The target was a CRM domain-containing protein from Betaproteobacteria, and the sequence used may be just one domain of it. The binder was a 122-residue nanobody (VHH).

Target sequence: MKSLSSAERRLLKARAHALRPVVTVGNQRLSASLLKEIETSLRAHDLIKIRVTGDDRDLRQAVLGEICNRTGASPVQHIGKILVVYRENTEPPAPAPKKRAVRKQPRRAKRSFQNT

Starting nanobody: QVQLQESGGGLVQPGGSLRLSCAASGFTSRPSESSWVRQAPGEGREWVSSIYWYDDSKYYADSVKGRFTIARDNVKNTLYLLMDSLKSDDTAVYYCAKVYFDDETGLIRLYWGQGTQVTVSS

Backbone model:
């Protein structure tokens, strides 16, 4: 959600190089289930990579913007069909089973959308 | 029905200033993102600046940082680009672009204006 400095963006781009995409977004459509998966991934990791399909770069850029708008993440990078977003973890790690939560995410009723 | 219309372009000397406006009409919701994009003759489109609705965060291309300012007036439903210290390589057609998100379908829609010409020449 925050504006990133040039130095911050450079460091985040470097960290992102080795990441694998956590989801794929197709047909300029951000379904509720897809947004939930992105949210879950941002809770588990402050920096994630997202694959986006489509040949229209302006539409791919719009997908990046909407993900950031819906999740509060900051845009880091858009190269080809890869989007990178960053969201600092604003909730301290709870004693919940975070190690298994990425796919079986425990139910947390709290501040963010979908009980993060 | 829905329409984006830019205005405020023109001929200006190097070092001069202009304010571009983009009026939105016919939309029933607020955009999630509003942007300025420019295209110089014979070149591809270059992103200039964006403003995000929900937190008012603003982003600029390196080529315009410190010289251009994006702003919005939600009462008038108008997006602005304040351009200072204009250079000849700022010469381009400037387009307004807005992104709308349909919560029901998840569909993202991108709308463009017709463009306004900015010419910086001595």
């Amino acid at each position: 959600m925050k504006s990133l400095s040039s130095a911050e963006r450079r460091l985040l781009k470097a960290r992102a190089h080795a990441l694998r995409p956590v989801v794929t977004v197709g047909n300029q459509r951000l379904s509720a289930s897809l947004l939930k998966e992105i949210e879950t991934s941002l809770r588990a990791h402050d920096l994630i990579k997202i694959r986006v399909t489509g040949d229209d770069r302006d539409l791919r850029q719009a997908v990046l913007g909407e993900i950031c708008n819906r999740t509060g993440a900051s845009p880091v990078q858009h190269i080809g069909k890869i989007l990178v977003v960053y969201r600092e973890n604003t909730e301290p790690p709870a004693p919940a089973p975070k190690k298994r939560a990425v796919r079986k995410q425990p139910r947390r009723a709290k501040r963010s959308f979908q009980n993060t | 029905q829905v329409q984006l219309q830019e205005s405020g372009g023109g001929l200006v000397q190097p070092g001069g200033s202009l304010r571009l406006s983009c009026a939105a009409s016919g939309f029933t919701s607020r955009p999630s993102e509003s942007s300025w994009v420019r295209q110089a003759p014979g070149e591809g489109r270059e992103w200039v600046s964006s403003i995000y609705w929900y937190d008012d965060s603003k982003y600029y291309a390196d080529s315009v940082k410190g010289r251009f300012t994006i702003a919005r007036d939600n009462v008038k439903n108008t997006l602005y680009l304040l351009m200072d210290s204009l250079k000849s390589d700022d010469t381009a057609v400037y387009y307004c672009a807005k992104v709308y998100f349909d919560d029901e379908t998840g569909l993202i829609r991108l709308y463009w204006g017709q463009g306004t010409q900015v010419t910086v020449s001595s």

Residues are numbered sequentially along each chain, not by an antibody scheme. The site centred on a helical face of the target from D58 to R70, together with the N27 to S31 loop, L35 and the N-terminus. At the start, the nanobody's CDR3 lay against both loop and helix, while CDR1, CDR2 and framework residues R45 and W112 also met the helix.

All structures and outcomes here were model predictions, and none was measured. Each mutant was made from the best design so far, called the baseline, and compared with it.

## I108S

Relative to the baseline, I108S greatly reduced predicted binding. I108, in CDR3, had packed against target V63 and E66 and made a backbone-to-backbone hydrogen bond with target Q28. The mutant could not be placed reliably, probably because a small, polar serine could not fill the space between loop and helix.

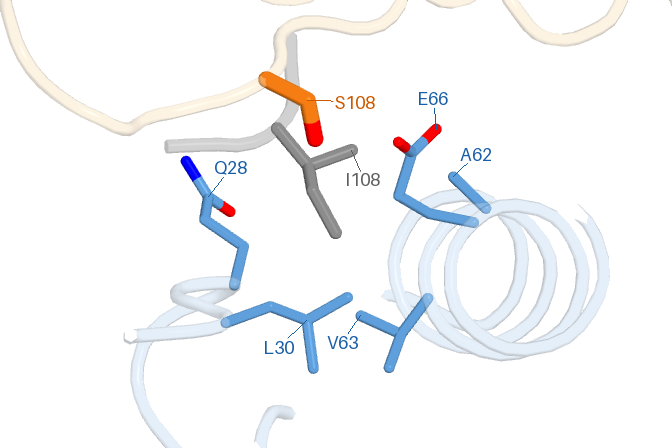
I108S laid onto the baseline pose near target Q28, V63 and E66, with the old side chain gray, the new one orange and target residues blue. Only one of the repeated predictions is pictured each time, with dashes for its possible hydrogen bonds; only those that persist from model to model count as bonds in the text.

## G106D

G106D appeared unfavorable to predicted binding. The backbone of this CDR3 glycine had hydrogen-bonded to that of target L30, and the mutant had no dependable pose. Such a close approach between main chains may have left little room for a charged side chain.

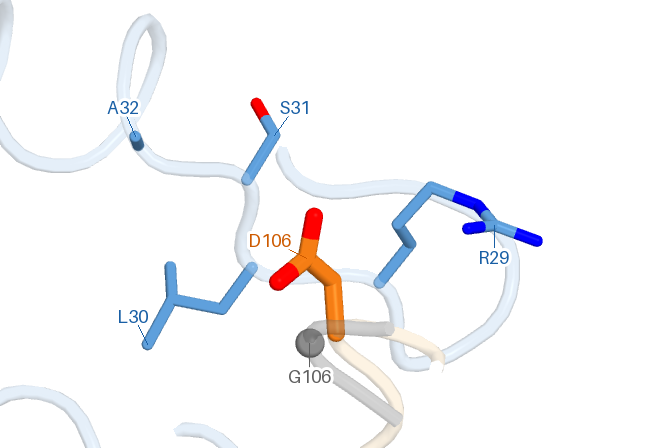
G106D beside target R29, L30, S31 and A32.

## F101N

With F101N, binding was expected to be poorer. The CDR3 phenylalanine had rested on target L30, E66 and R70, spanning loop and helix, whereas the mutant's placement was uncertain. Asparagine presumably could not replace a ring able to cover leucine and the aliphatic stems of charged residues.

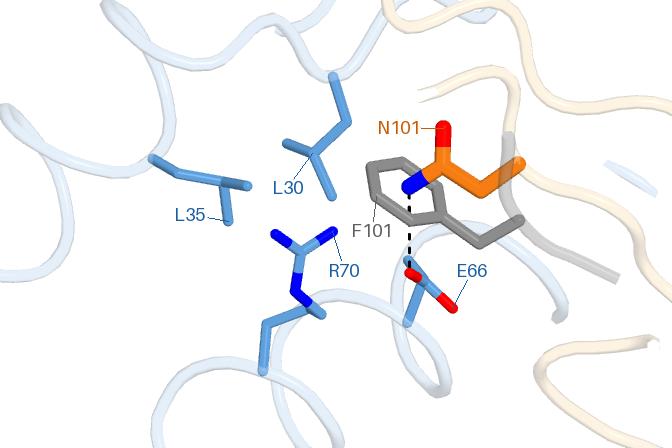
F101N among target L30, L35, E66 and R70.

## I108N

When the binder took on I108N, the result was a large predicted loss of binding. Isoleucine's contacts with target Q28, V63 and E66 gave way to an unresolved binding mode. Asparagine is closer to isoleucine in size than serine is, so nonpolar character seemed to matter here.

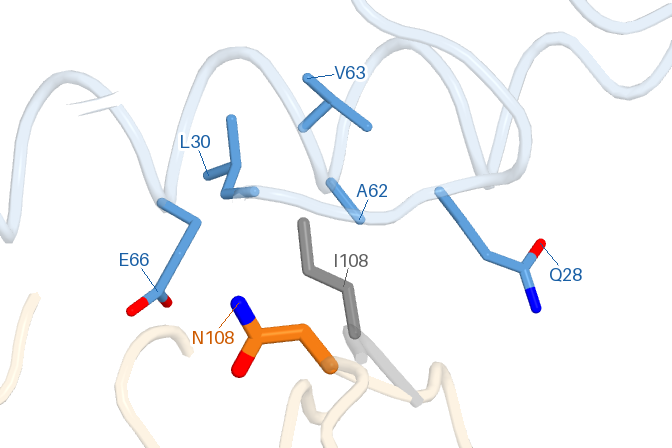
I108N laid onto the baseline pose near target Q28, V63 and E66.

## Y52I

Y52I was a large loss for modelled binding. The CDR2 tyrosine had lain over target G65, and no trustworthy pose emerged without it. Glycine leaves a flat patch on a helix, which may have suited a ring better than a branched side chain.

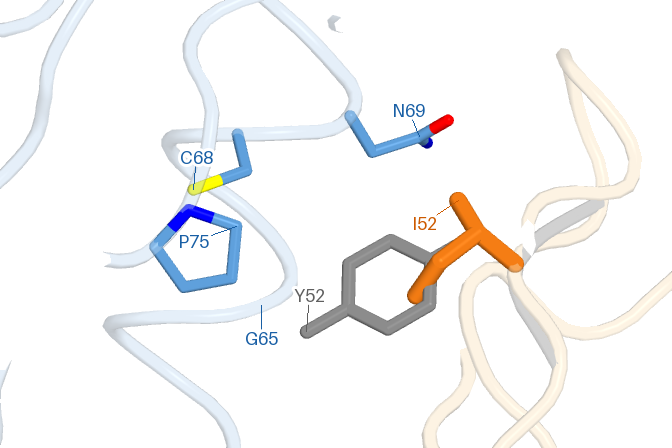
Y52I laid onto the baseline pose near target G65, C68, N69 and P75.

## Y52F

What Y52F did to predicted binding was improve it, and this mutant became the baseline. Phenylalanine kept the contact with target G65 and added packing against target M1 and N69. Taken with Y52I, this suggested that the ring was the useful part and fitted better without its hydroxyl.

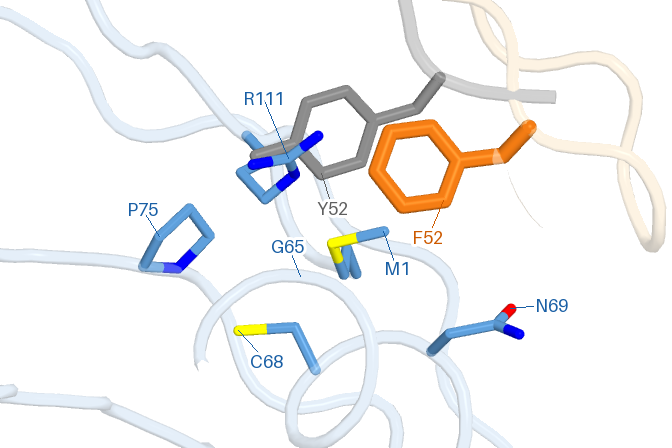
Y52F with target M1, G65, N69 and nearby residues.

## Y54S

Placed in the baseline, Y54S seemed unfavorable to computed binding. Y54, in CDR2, had packed against target N69, which serine scarcely reached. The binder shifted: F52 exchanged target M1 and N69 for target P75, S32 packed against target N69, and S50 hydrogen-bonded to target Q61. The new contacts apparently did not repay those lost.

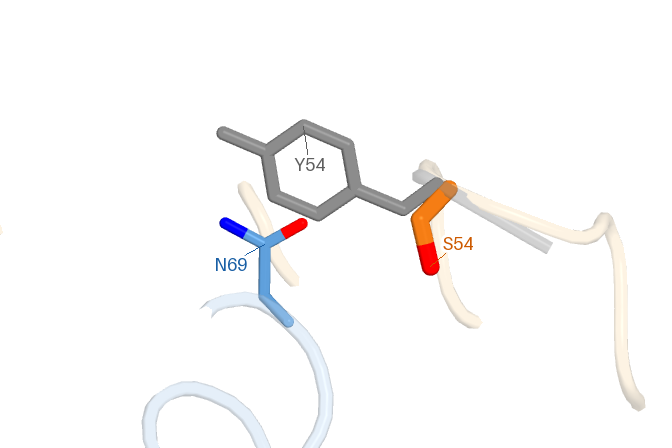
Y54S beside target N69, with the old binder laid onto the new pose.

## Y54R

With Y54R, binding was predicted to be better, and the substitution joined Y52F in the baseline. Where tyrosine had packed against target N69, arginine only grazed target N69 and R70, and binder K65 came close to the like-charged target R9. These contacts did not explain the gain.

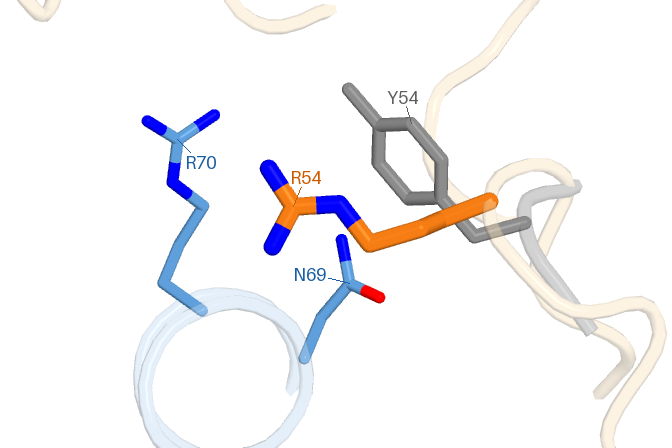
Y54R beside target N69 and R70.

## T105W

Giving the binder T105W resulted in a large loss of predicted binding. This CDR3 position kept its backbone hydrogen bond to target R29. Binder R54 even gained a hydrogen bond to the backbone of target R70, and I108 gained packing against target A62, so the contacts left the loss unexplained.

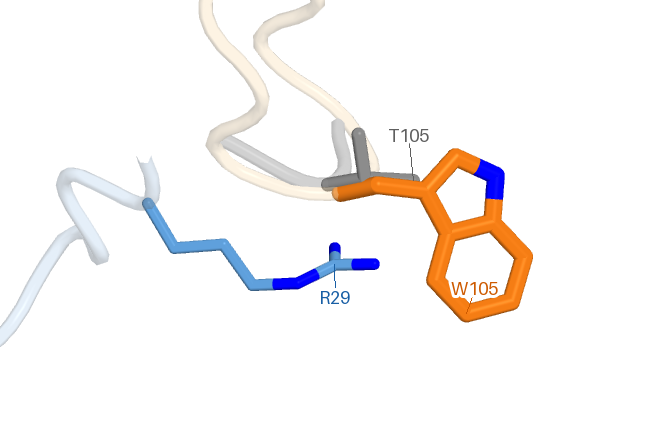
T105W beside target R29.

## E33Y

E33Y was roughly binding-neutral in the prediction and was not kept. The CDR1 glutamate had only brushed target G65, whereas tyrosine packed against it. That added contact brought no evident benefit by itself.

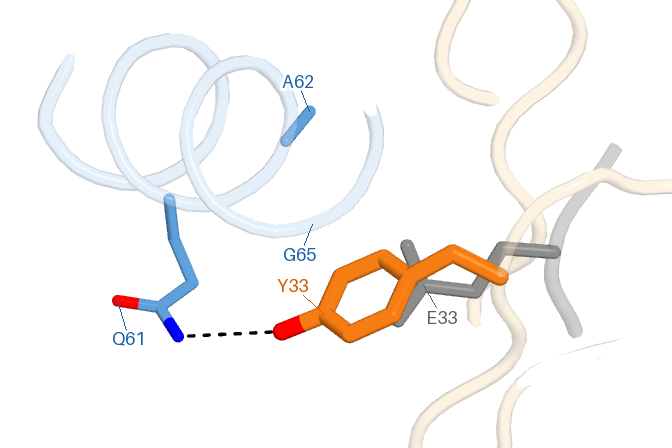
E33Y near target Q61, A62 and G65.

## F101D/D103Y/G106L/I108W

F101D/D103Y/G106L/I108W sharply reduced predicted binding and left no credible pose. It removed the F101 ring from target L30, E66 and R70, and the D103 charge that paired with target R70. It also added bulk at G106, next to target L30, and at I108, which sat against target L30, V63 and E66. Any of these CDR3 substitutions could have contributed.

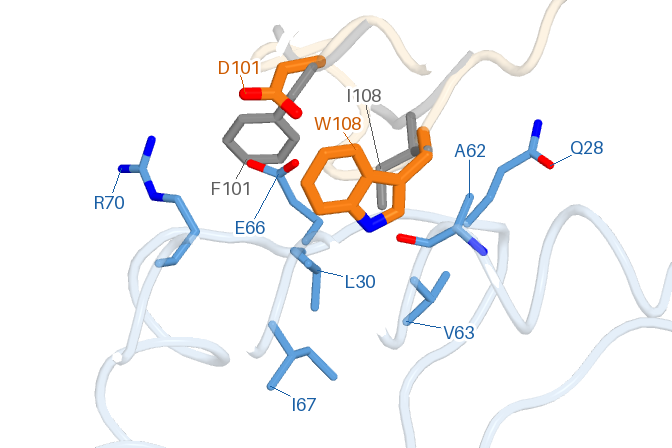
I108W and F101D laid onto the baseline pose near target Q28, L30, V63, E66 and R70.

## R109S

R109S seemed inconsequential for predicted binding, and the baseline stood. Neither side chain at this CDR3 position had a lasting contact with the target, which probably explained the tolerance. The pose shifted and binder K65 left the vicinity of target R9, with no apparent benefit.

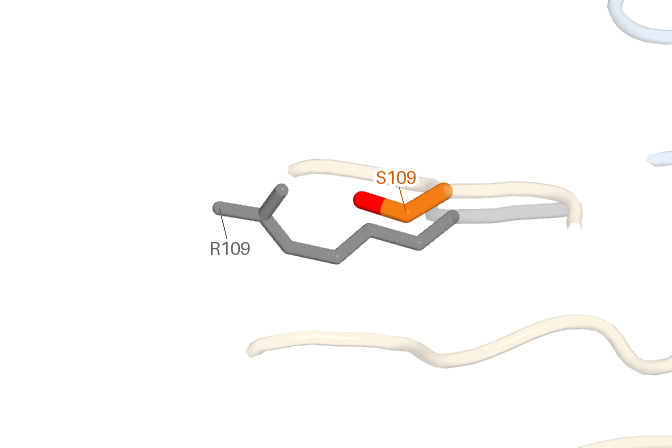
R109S, with no target residue close enough to be drawn.

## F101E

With F101E, binding was expected to be far poorer. The ring's packing against target L30, E66 and R70 was gone, and the mutant had no reliable placement. Like asparagine, glutamate offered little nonpolar surface, and its charge may also have repelled target E66.

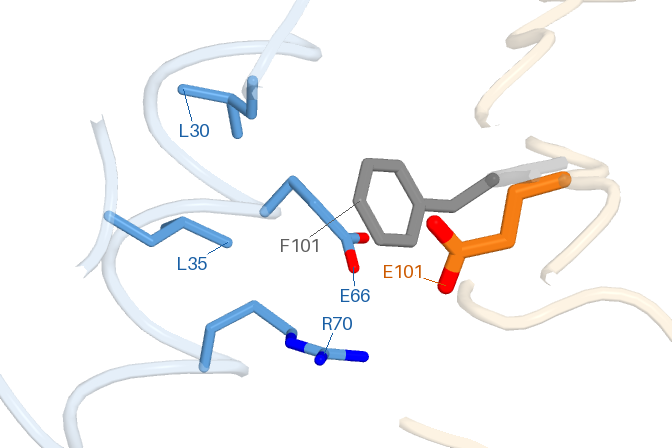
F101E laid onto the baseline pose among target L30, L35, E66 and R70.

## R109K

Taking on R109K produced essentially no change in modelled binding, and it was not carried forward. Lysine, like arginine, made no persistent contact with the target, although the neighbouring I108 gained packing against target A62. Position 109 again looked permissive.

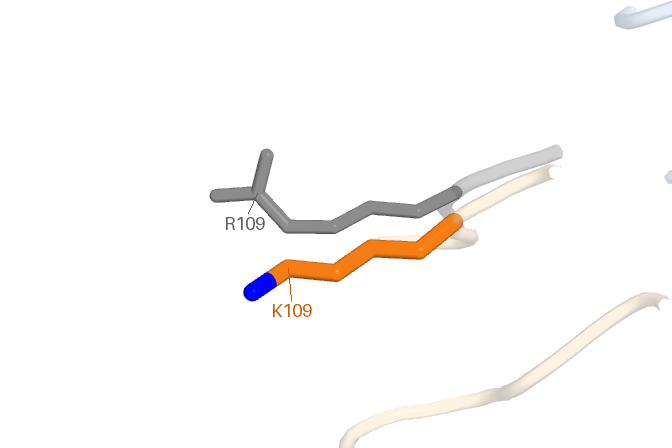
R109K, with no target residue near enough to show.

## S32K

S32K was a large loss for predicted binding. The CDR1 serine had hydrogen-bonded to target E66, and the mutant could not be positioned with confidence. Lysine can pair with glutamate, but it was probably too long for a spot where serine already reached its partner.

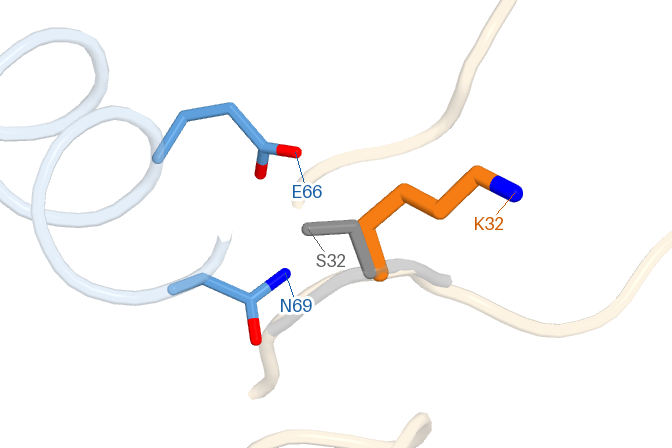
S32K laid onto the baseline pose near target E66 and N69.

## E33S

E33S did essentially nothing to predicted binding and was not kept. Glutamate's glancing contact with target G65 disappeared, as did the approach of binder K65 to target R9. Together with E33Y, this suggested that the glutamate contributed little.

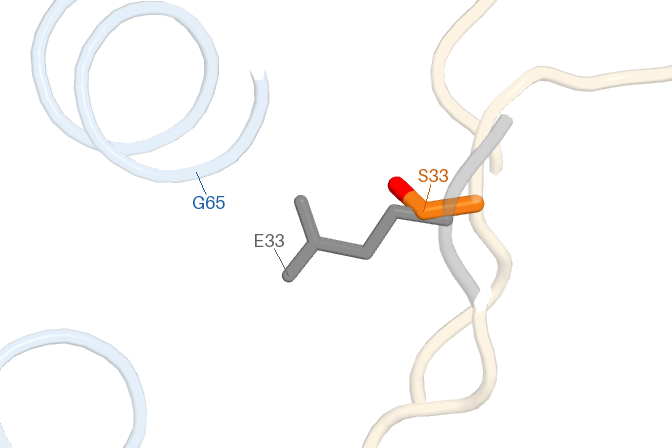
E33S near target G65.

## E33Y/D103E/I108V/R109S

E33Y/D103E/I108V/R109S appeared favorable to predicted binding and became the baseline. Y33 packed against target G65 and hydrogen-bonded to the backbone of target A62. E103 preserved the salt bridge with target R70, and S109 still had no stable partner. V108 kept isoleucine's contacts, adding target A62 and a second hydrogen bond to target Q28.

The pose shifted, so that binder S32 also hydrogen-bonded to target N69, F101 reached target L35, and K65 moved away from target R9. A smaller but still nonpolar residue at 108 and a longer acid at 103 may have let CDR3 settle better. However, neither was tested alone, and E33Y and R109S had each been neutral, so no single substitution could be credited.

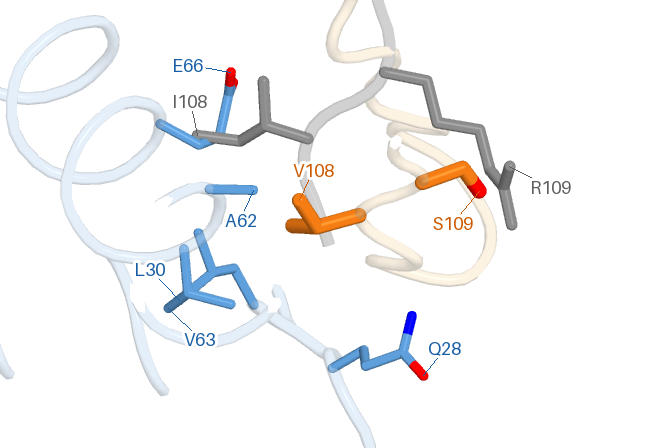
I108V and R109S, with target Q28, L30, A62, V63 and E66.

## The final design and what the target wanted

The best design overall carried E33Y/Y52F/Y54R/D103E/I108V/R109S. It was predicted to bind far better than the starting nanobody, and its interface was modelled with confidence.

Final nanobody: QVQLQESGGGLVQPGGSLRLSCAASGFTSRPSYSSWVRQAPGEGREWVSSIFWRDDSKYYADSVKGRFTIARDNVKNTLYLLMDSLKSDDTAVYYCAKVYFDEETGLVSLYWGQGTQVTVSS

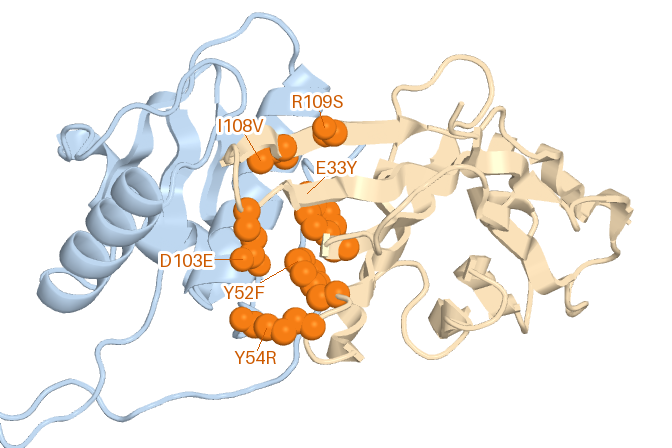
The whole final complex, with the target pale blue, the binder pale orange and side chains that differ from the start as orange spheres.

The predictions favored a CDR3 that followed the target's Q28 to L30 loop through backbone hydrogen bonds at binder positions 105, 106 and 108, while setting nonpolar side chains between that loop and the helix. This meant phenylalanine at 101, valine or isoleucine at 108, and retaining T105 and G106. An acid at binder 103 paired with target R70. Binder R45, L110 and W112 met target D58, and V99 met target A62, but these four were never varied.

Elsewhere on the binder, the predictions favored a small hydrogen-bonding residue at 32, facing target E66 and N69, and an aromatic ring at 52, preferably phenylalanine. Arginine did best at 54, and in the final model it hydrogen-bonded to the backbone of target N69. Positions 33 and 109 tolerated every substitution tried.

The changes to avoid, by these predictions, were polar or acidic residues at 101, polar ones at 108, aspartate at 106, tryptophan at 105, lysine at 32, isoleucine at 52 and serine at 54.